# Side-chain replacements in a nanobody against a Dabb family protein

The target is a Dabb family protein from Chloroflexota, and the sequence used may represent one domain of it.

Target sequence: MYQRIVCFKFKAGTSPEVVQAHMADFRQLQDAMPYIVSYSGGLAISGDQGAPPGYDSLHYLTFSTLDDIDRYFAHDAHQRFITAHKDIWADVLVLNAEIDTV

The site combined a largely helical stretch from Leu66 to Ile82, bearing Phe73 and several charged residues, with strand residues Arg4, Val6, Phe8, Val92 and Val94 and the loop residue Trp89. The binder was a nanobody of 120 residues.

Starting nanobody: QVQLQESGGGLVQAGGSLRLSCAASGSTSRIFFTGWYRQAPGKEREQVAGIFKKGSIFYADSVKGRFTISRDNDTVYLQMNSLKPEDTAVYYCAAIVIDDRSWYDFEQYWGQGTQVTVSS

Co-folded model of the target and the binder:
Amino acid sequence: MYQRIVCFKFKAGTSPEVVQAHMADFRQLQDAMPYIVSYSGGLAISGDQGAPPGYDSLHYLTFSTLDDIDRYFAHDAHQRFITAHKDIWADVLVLNAEIDTV
Amino acid sequence: QVQLQESGGGLVQAGGSLRLSCAASGSTSRIFFTGWYRQAPGKEREQVAGIFKKGSIFYADSVKGRFTISRDNDTVYLQMNSLKPEDTAVYYCAAIVIDDRSWYDFEQYWGQGTQVTVSS
């Protein structure tokens, strides 16, 4: 079982409506890709002591195999998502890891 | 920096076969994924098959068992067998190139397309 974390930082001046569309479009990716085992996501909240968060949104996905992560990346729906939204991204963090299930 | 040229389209009777070729030139060592796509008139583009740099392959359910993707050097082939009238479309190849500096800053390169027409 593998986990993937994706965090976005949006460019200054990105409207709340555009951020909401981004969140909705990311969530909808699982409708096209049944091999996404689970998904959760949300907007960042204030950091410790009220500090601004380092990123604006977080998405967490799980997959059964490494090949499913490759299929996800190359899937047309995911490629269309990147093309539609990448102009508003100031930064993107991606981390893939195996889930430790001791 | 990558150019793609499709070939092998044409007119064929139902049940027949065609072999499409996608020849890549330029910075081909950076290609992460090559896919075949199709678009029929009045329909959305559909991803048909793909091959990753590491050799793994996938197919759309609509073509499994009938279509075979393969690669020889910088040319990716799509062997299309048992063709049906619903396979009629313009077929495109596209390549995904990932920038080593940033994985999310990738480039897509598209061929110009080749028409496949399957008559009943």

Numbering runs sequentially along each chain and follows no antibody scheme. All structures and binding outcomes here were computed, and none was measured. Every replacement was made in the nanobody, and each design was compared with the template, meaning the best design up to that point.

## 1. Lys54Phe

With Lys54Phe, predicted binding was weaker. This CDR2 lysine had formed salt bridges with the target's Asp67 and Asp70, a pairing no phenyl ring can supply. The variant could not be placed reliably on the target, so its contacts remained uncertain.

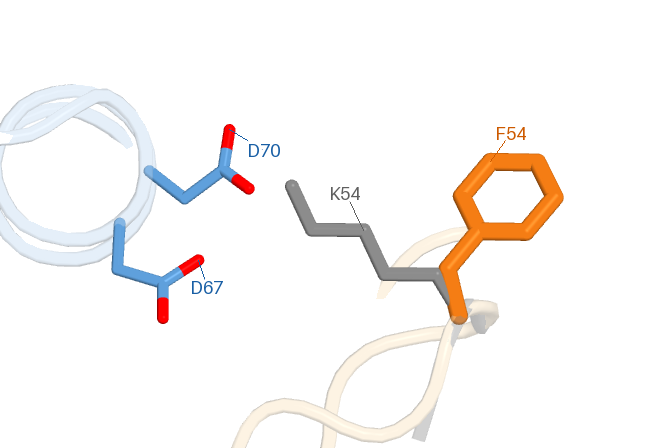
Lys54Phe, laid onto the earlier pose beside Asp67 and Asp70, with the old side chain gray, the new one orange and target residues blue. In every panel, a dashed line is a polar contact in that particular model; the text counts only contacts that most of the models share.

## 2. Trp103Phe

Trp103Phe left the prediction about level. The CDR3 tryptophan had rested against the target's Phe73, Val92 and Val94, while phenylalanine kept only the valines. The large indole ring appeared dispensable.

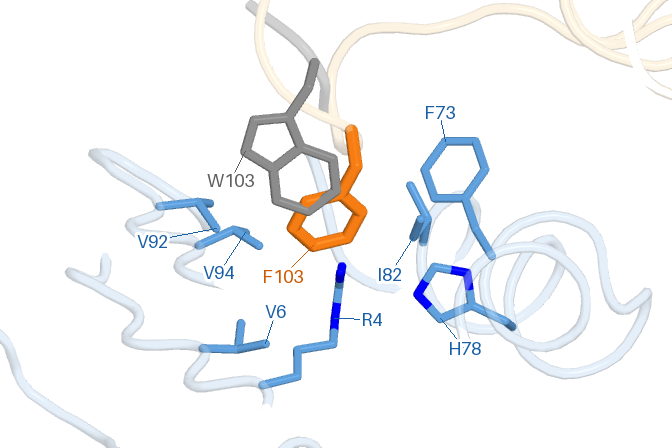
Trp103Phe with the target's Arg4, Phe73, Val92 and Val94.

## 3. Phe106Tyr

Phe106Tyr performed much like the template in silico. Tyrosine preserved this CDR3 position's packing against the target's Gln79 and Ile82, reached Phe73 and hydrogen-bonded to Gln79. The extra contacts brought no clear benefit.

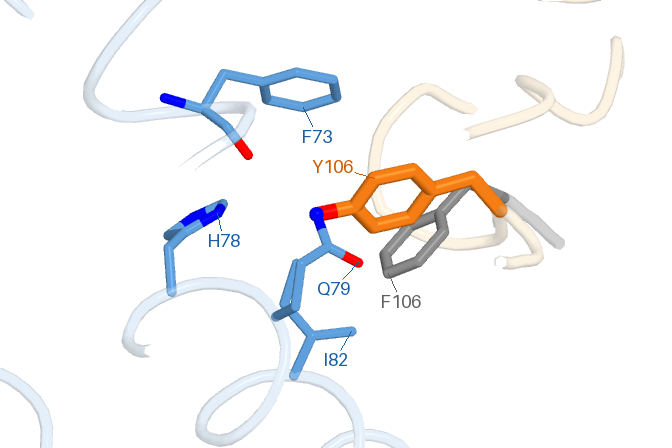
Phe106Tyr among the target's Phe73, His78, Gln79 and Ile82.

## 4. Phe33Gln

The Phe33Gln design underperformed in silico. In CDR1, Phe33 had covered the target's Ala74, whose methyl group offers a polar amide little. Lost hydrophobic contact is a plausible cause, although the variant yielded no trustworthy pose.

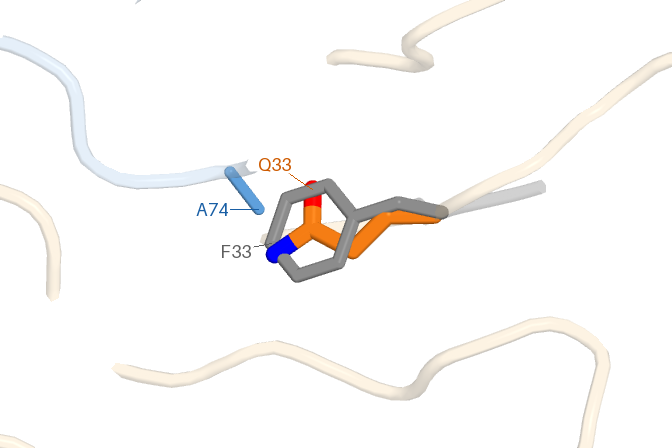
Phe33Gln next to the target's Ala74.

## 5. Trp103Pro

Trp103Pro came out ahead in the prediction and became the template. Proline retained only Val94 of tryptophan's three target partners, but the neighboring nanobody residue Tyr104 gained contact with Val94 and His78, including a hydrogen bond to the histidine. Removing the aromatic ring may have let Tyr104 settle closer.

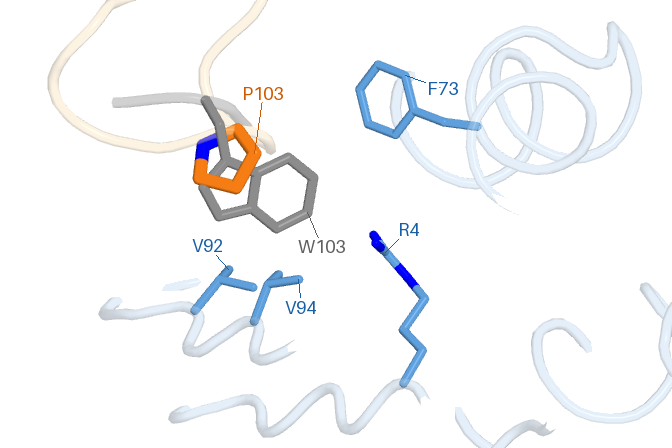
Trp103Pro with the target's Arg4, Phe73, Val92 and Val94.

## 6. Lys54Met

Lys54Met was expected to be a weaker binder. Methionine approximates lysine's length without its charge, and it found no lasting contact in place of the salt bridges to the target's Asp67 and Asp70. That pointed to charge as the useful property.

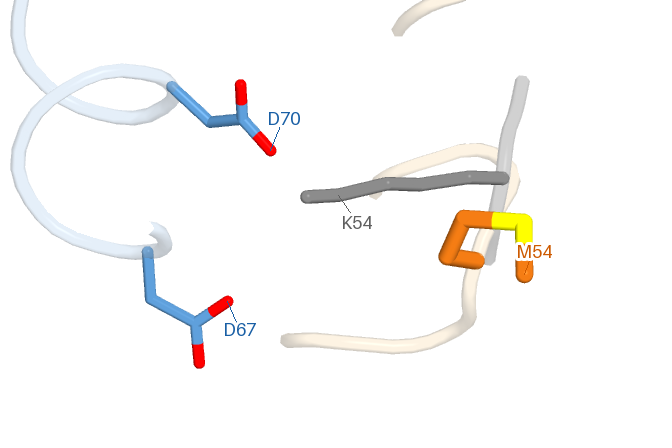
Lys54Met beside the target's Asp67 and Asp70.

## 7. Phe52Arg

The Phe52Arg design came out behind in the prediction. The CDR2 phenylalanine had lain against the target's Asp70 and Ala74, and arginine kept only Asp70. The nanobody's Lys54 also lost both salt bridges, and its Ile96 left Ala74. A second positive charge so near may have displaced the lysine.

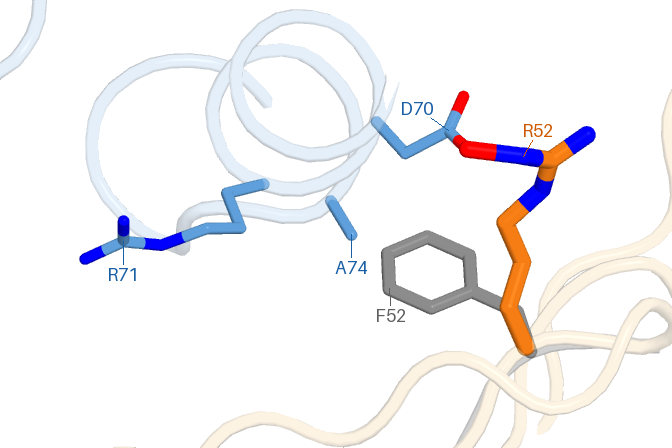
Phe52Arg near the target's Asp70, Arg71 and Ala74.

## 8. Lys54Asn+Ile98Tyr

Lys54Asn+Ile98Tyr was inferior by the score. Asparagine gave up both salt bridges and only grazed the target's Asp70, while Tyr98 in CDR3 failed to maintain isoleucine's contact with the target's Phe73. The result fitted the earlier losses at position 54, but the two effects could not be separated.

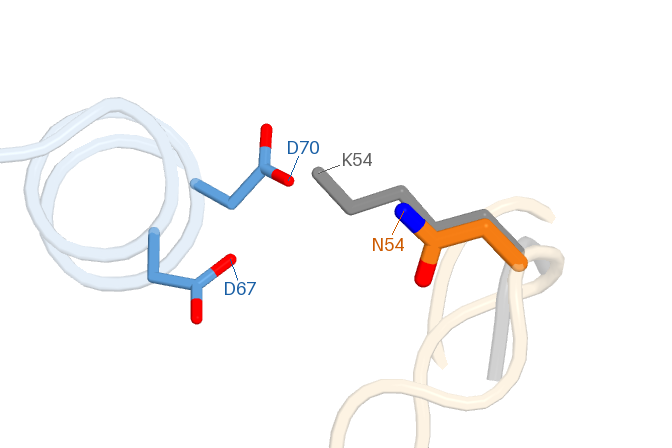
Lys54Asn with the target's Asp67 and Asp70.

## 9. Phe32Lys

Predicted binding weakened with Phe32Lys. The CDR1 ring had leaned on the target's Phe73, whereas lysine found no stable partner. The nanobody's Phe58 gained contact with Arg71, but its framework residues Tyr37 and Gln47 lost their hold on Asp76. The ring may therefore have helped seat the wider interface.

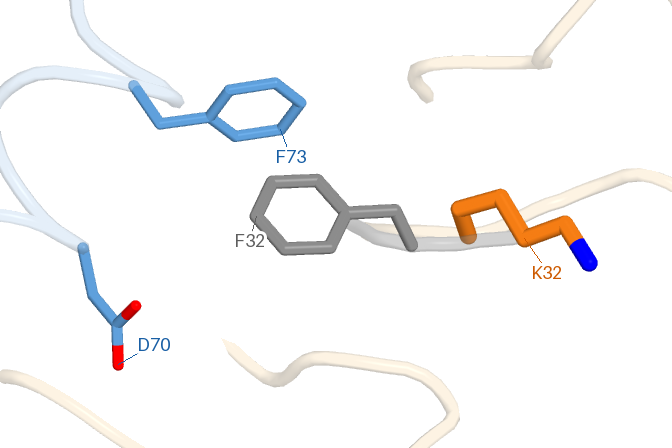
Phe32Lys beside the target's Asp70 and Phe73.

## 10. Ser102Arg

Ser102Arg made no appreciable difference to predicted binding. Neither side chain at this CDR3 position engaged the target consistently, which probably explains why the added length and charge were tolerated.

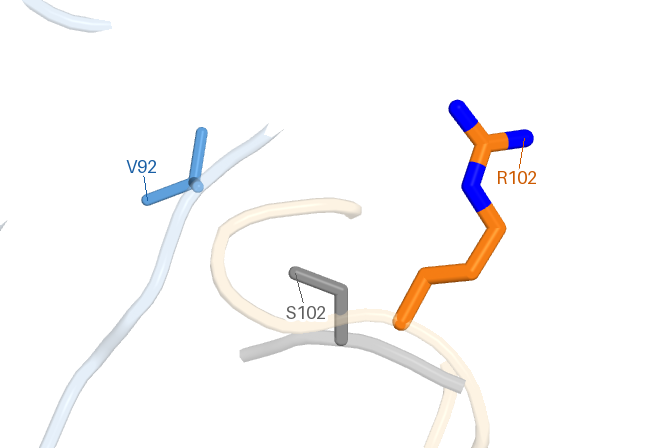
Ser102Arg, shown with the target's Val92.

## 11. Pro103Met

Pro103Met tied with the template by the score. Proline had sat against the target's Val94, and methionine merely brushed Phe73, Val92 and Val94. Since a flexible residue served equally well, the earlier gain probably owed more to losing the aromatic ring than to proline's rigidity.

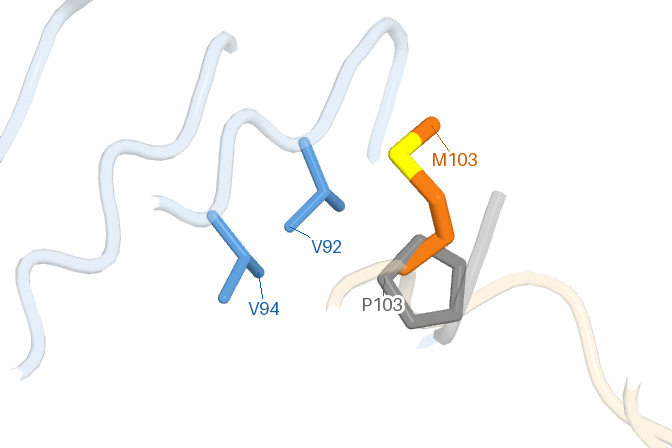
Pro103Met near the target's Val92 and Val94.

## 12. Phe58Val

The prediction stayed roughly unchanged for Phe58Val. Valine lost this CDR2 residue's faint contact with the target's Arg71. Links from the nanobody's Tyr37 and Gln47 to Asp76, and from Ile96 to Ala74, also disappeared, so those contacts were evidently not decisive alone.

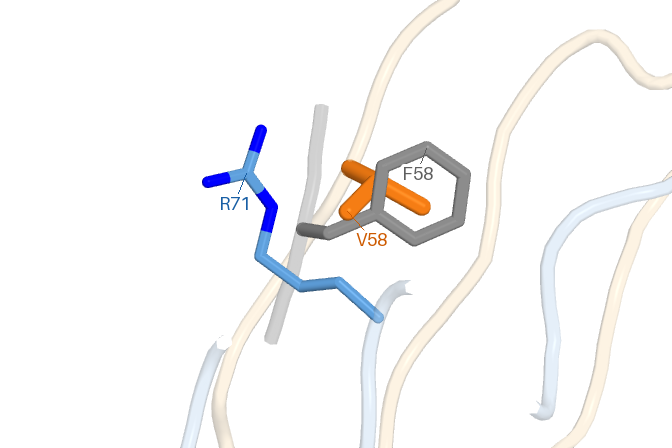
Phe58Val with the target's Arg71.

## 13. Ile98Thr

Ile98Thr was expected to bind about as well as the template. The smaller, more polar threonine reduced isoleucine's packing against the target's Phe73 to a glancing touch, suggesting that this contact contributed little.

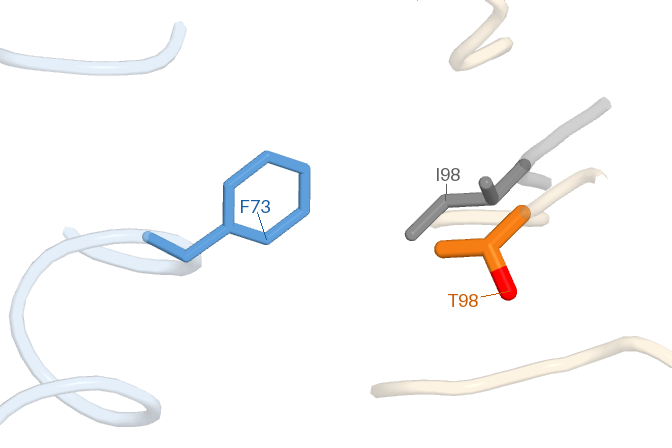
Ile98Thr next to the target's Phe73.

## 14. Phe106His

Phe106His outperformed the template in silico and took its place. Histidine kept the packing against the target's Gln79 and Ile82 and added a hydrogen bond to Gln79. Tyrosine had also bonded to Gln79 without benefit, on an earlier template, so the bond alone was an insufficient explanation. The smaller ring may have fitted this partly polar spot better.

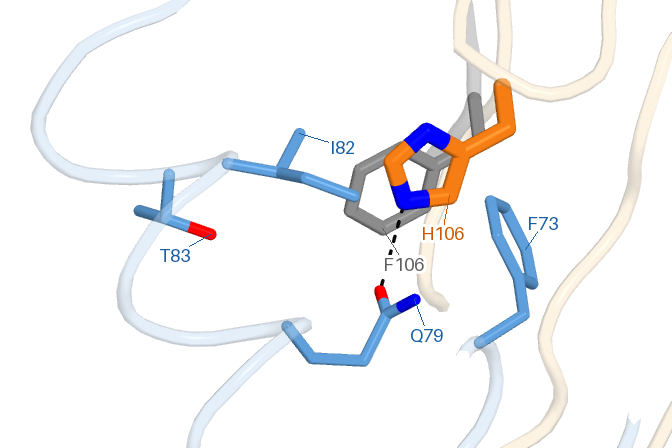
Phe106His among the target's Phe73, Gln79, Ile82 and Thr83.

## 15. Phe32Leu

Predicted binding was far weaker with Phe32Leu. Phenylalanine had by now spanned the target's Asp70 and Phe73, but leucine reached only Phe73, and the pose shifted. The nanobody's Tyr37 and Gln47 left Asp76 and bonded to the backbone of Ala74 and Arg71, respectively, while its Phe52 met Phe73. Hydrophobicity without the flat ring seemed insufficient here.

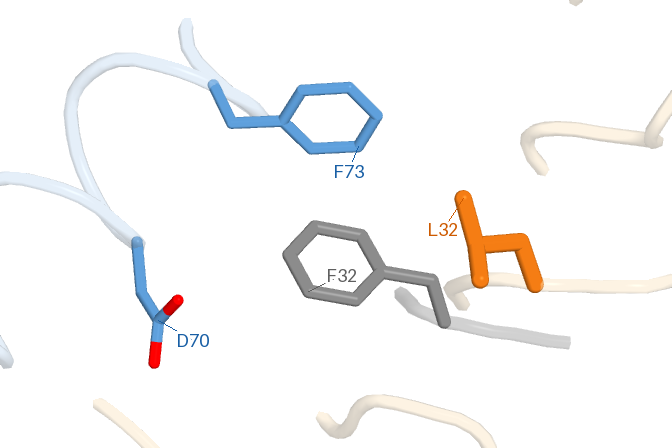
Phe32Leu beside the target's Asp70 and Phe73.

## 16. Phe32Leu+Ser56Ala

Phe32Leu+Ser56Ala fell far behind in the prediction. Leu32 held neither of the target's Asp70 and Phe73, and Ala56 in CDR2 lost serine's marginal contact with Asp67. The nanobody's Ile96 gained Phe73, but its Gln47 left His75 and its Phe52 left Arg71. Phe32Leu alone had been very costly, so it was the likelier cause.

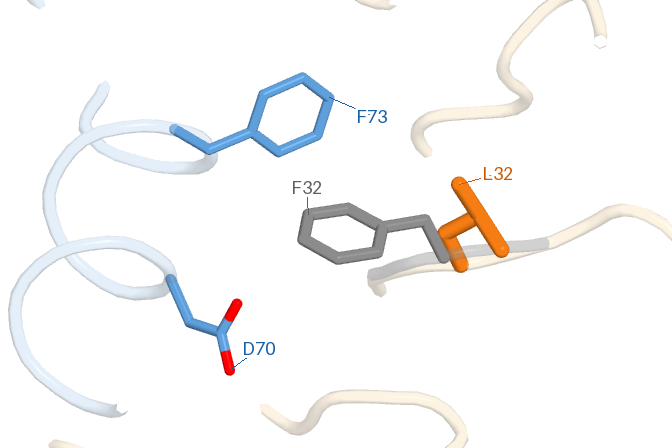
Phe32Leu in the double replacement, with the target's Asp70 and Phe73.

## 17. Phe52Leu

Phe52Leu was on a par with the template in silico. Of phenylalanine's target partners, Asp70, Arg71 and Ala74, leucine kept only Asp70. Possibly in compensation, the nanobody's Ser56 hydrogen-bonded to Asp67 and its Phe58 settled against Arg71. Unlike arginine, leucine left the Lys54 salt bridges intact.

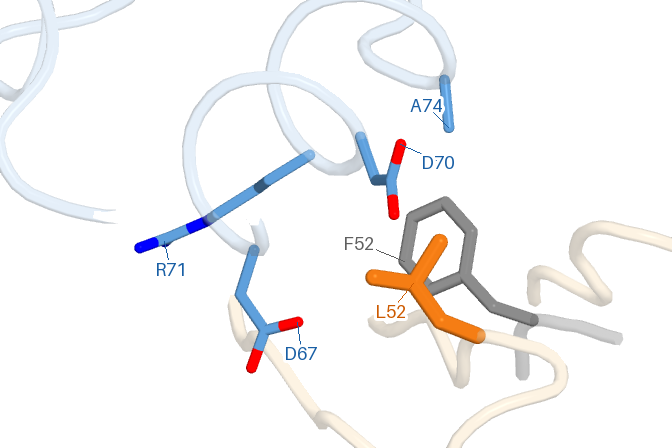
Phe52Leu near the target's Asp67, Asp70, Arg71 and Ala74.

## 18. Phe52Leu+Asp99Tyr

For Phe52Leu+Asp99Tyr, predicted binding was stronger, and both replacements were kept. Leu52 again retained only the target's Asp70, and the nanobody's Ser56 again bonded to Asp67. In CDR3, Pro103 gained the target's Val92, and Tyr104 gained Phe73 while losing its hydrogen bond to His78.

Because Phe52Leu alone had been neutral, the comparison implicated Asp99Tyr, at least alongside Leu52. Neither aspartate nor tyrosine at position 99 held a target contact, so any effect was presumably indirect, perhaps through the shape or charge of the loop.

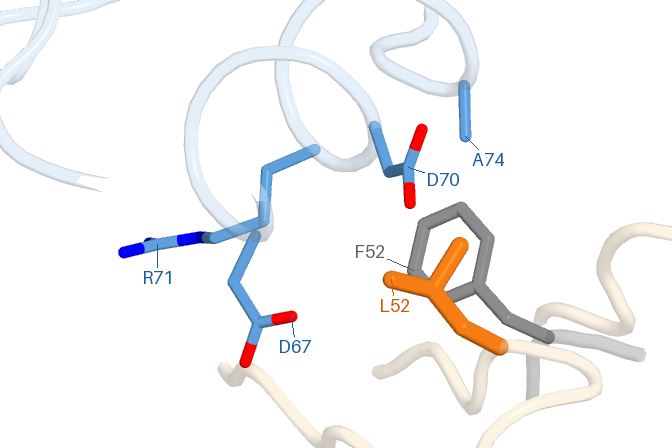
Phe52Leu in the double replacement, with the target's Asp67, Asp70, Arg71 and Ala74.

## The resulting nanobody

The best design overall carried Phe52Leu+Asp99Tyr+Trp103Pro+Phe106His. It was far superior to the starting nanobody by the score, although its predicted interface carried only moderate confidence.

Final sequence: QVQLQESGGGLVQAGGSLRLSCAASGSTSRIFFTGWYRQAPGKEREQVAGILKKGSIFYADSVKGRFTISRDNDTVYLQMNSLKPEDTAVYYCAAIVIYDRSPYDHEQYWGQGTQVTVSS

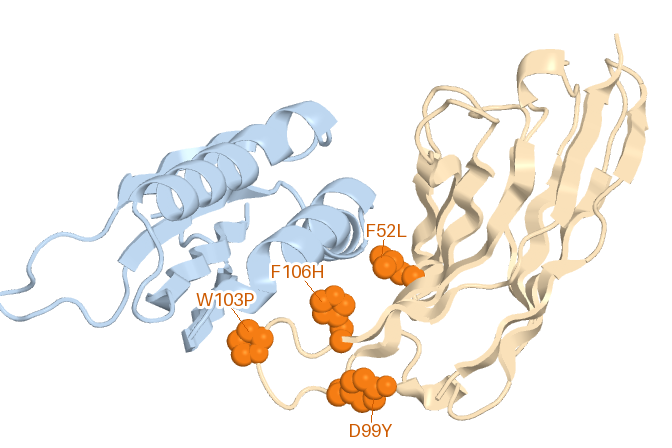
The final complex, with the target pale blue, the nanobody pale orange and side chains differing from the start as orange spheres.

## What this target wants from a binder

The predictions favored a positive charge at binder position 54, facing the target's Asp67 and Asp70, and phenylalanines at positions 32 and 33, over its Phe73 and Ala74. Position 52 accepted either phenylalanine or leucine.

In CDR3, they favored a non-aromatic residue at 103, histidine at 106 against the target's Gln79 and Ile82, and tyrosine over aspartate at 99 when paired with Leu52. The binder's Tyr104 ended up spanning the target's Phe8, Phe73, His78, Ile82, Trp89, Val92 and Val94 and hydrogen-bonding to Arg4, while framework Arg45 formed a salt bridge with Asp76. Neither binder residue was replaced, so their importance rested on modelled contacts alone.

Binder positions 58, 98 and 102 tolerated the single replacements tried. The predictions argued against neutralizing position 54, placing arginine at 52, making 33 polar and, most strongly, giving up the aromatic ring at 32.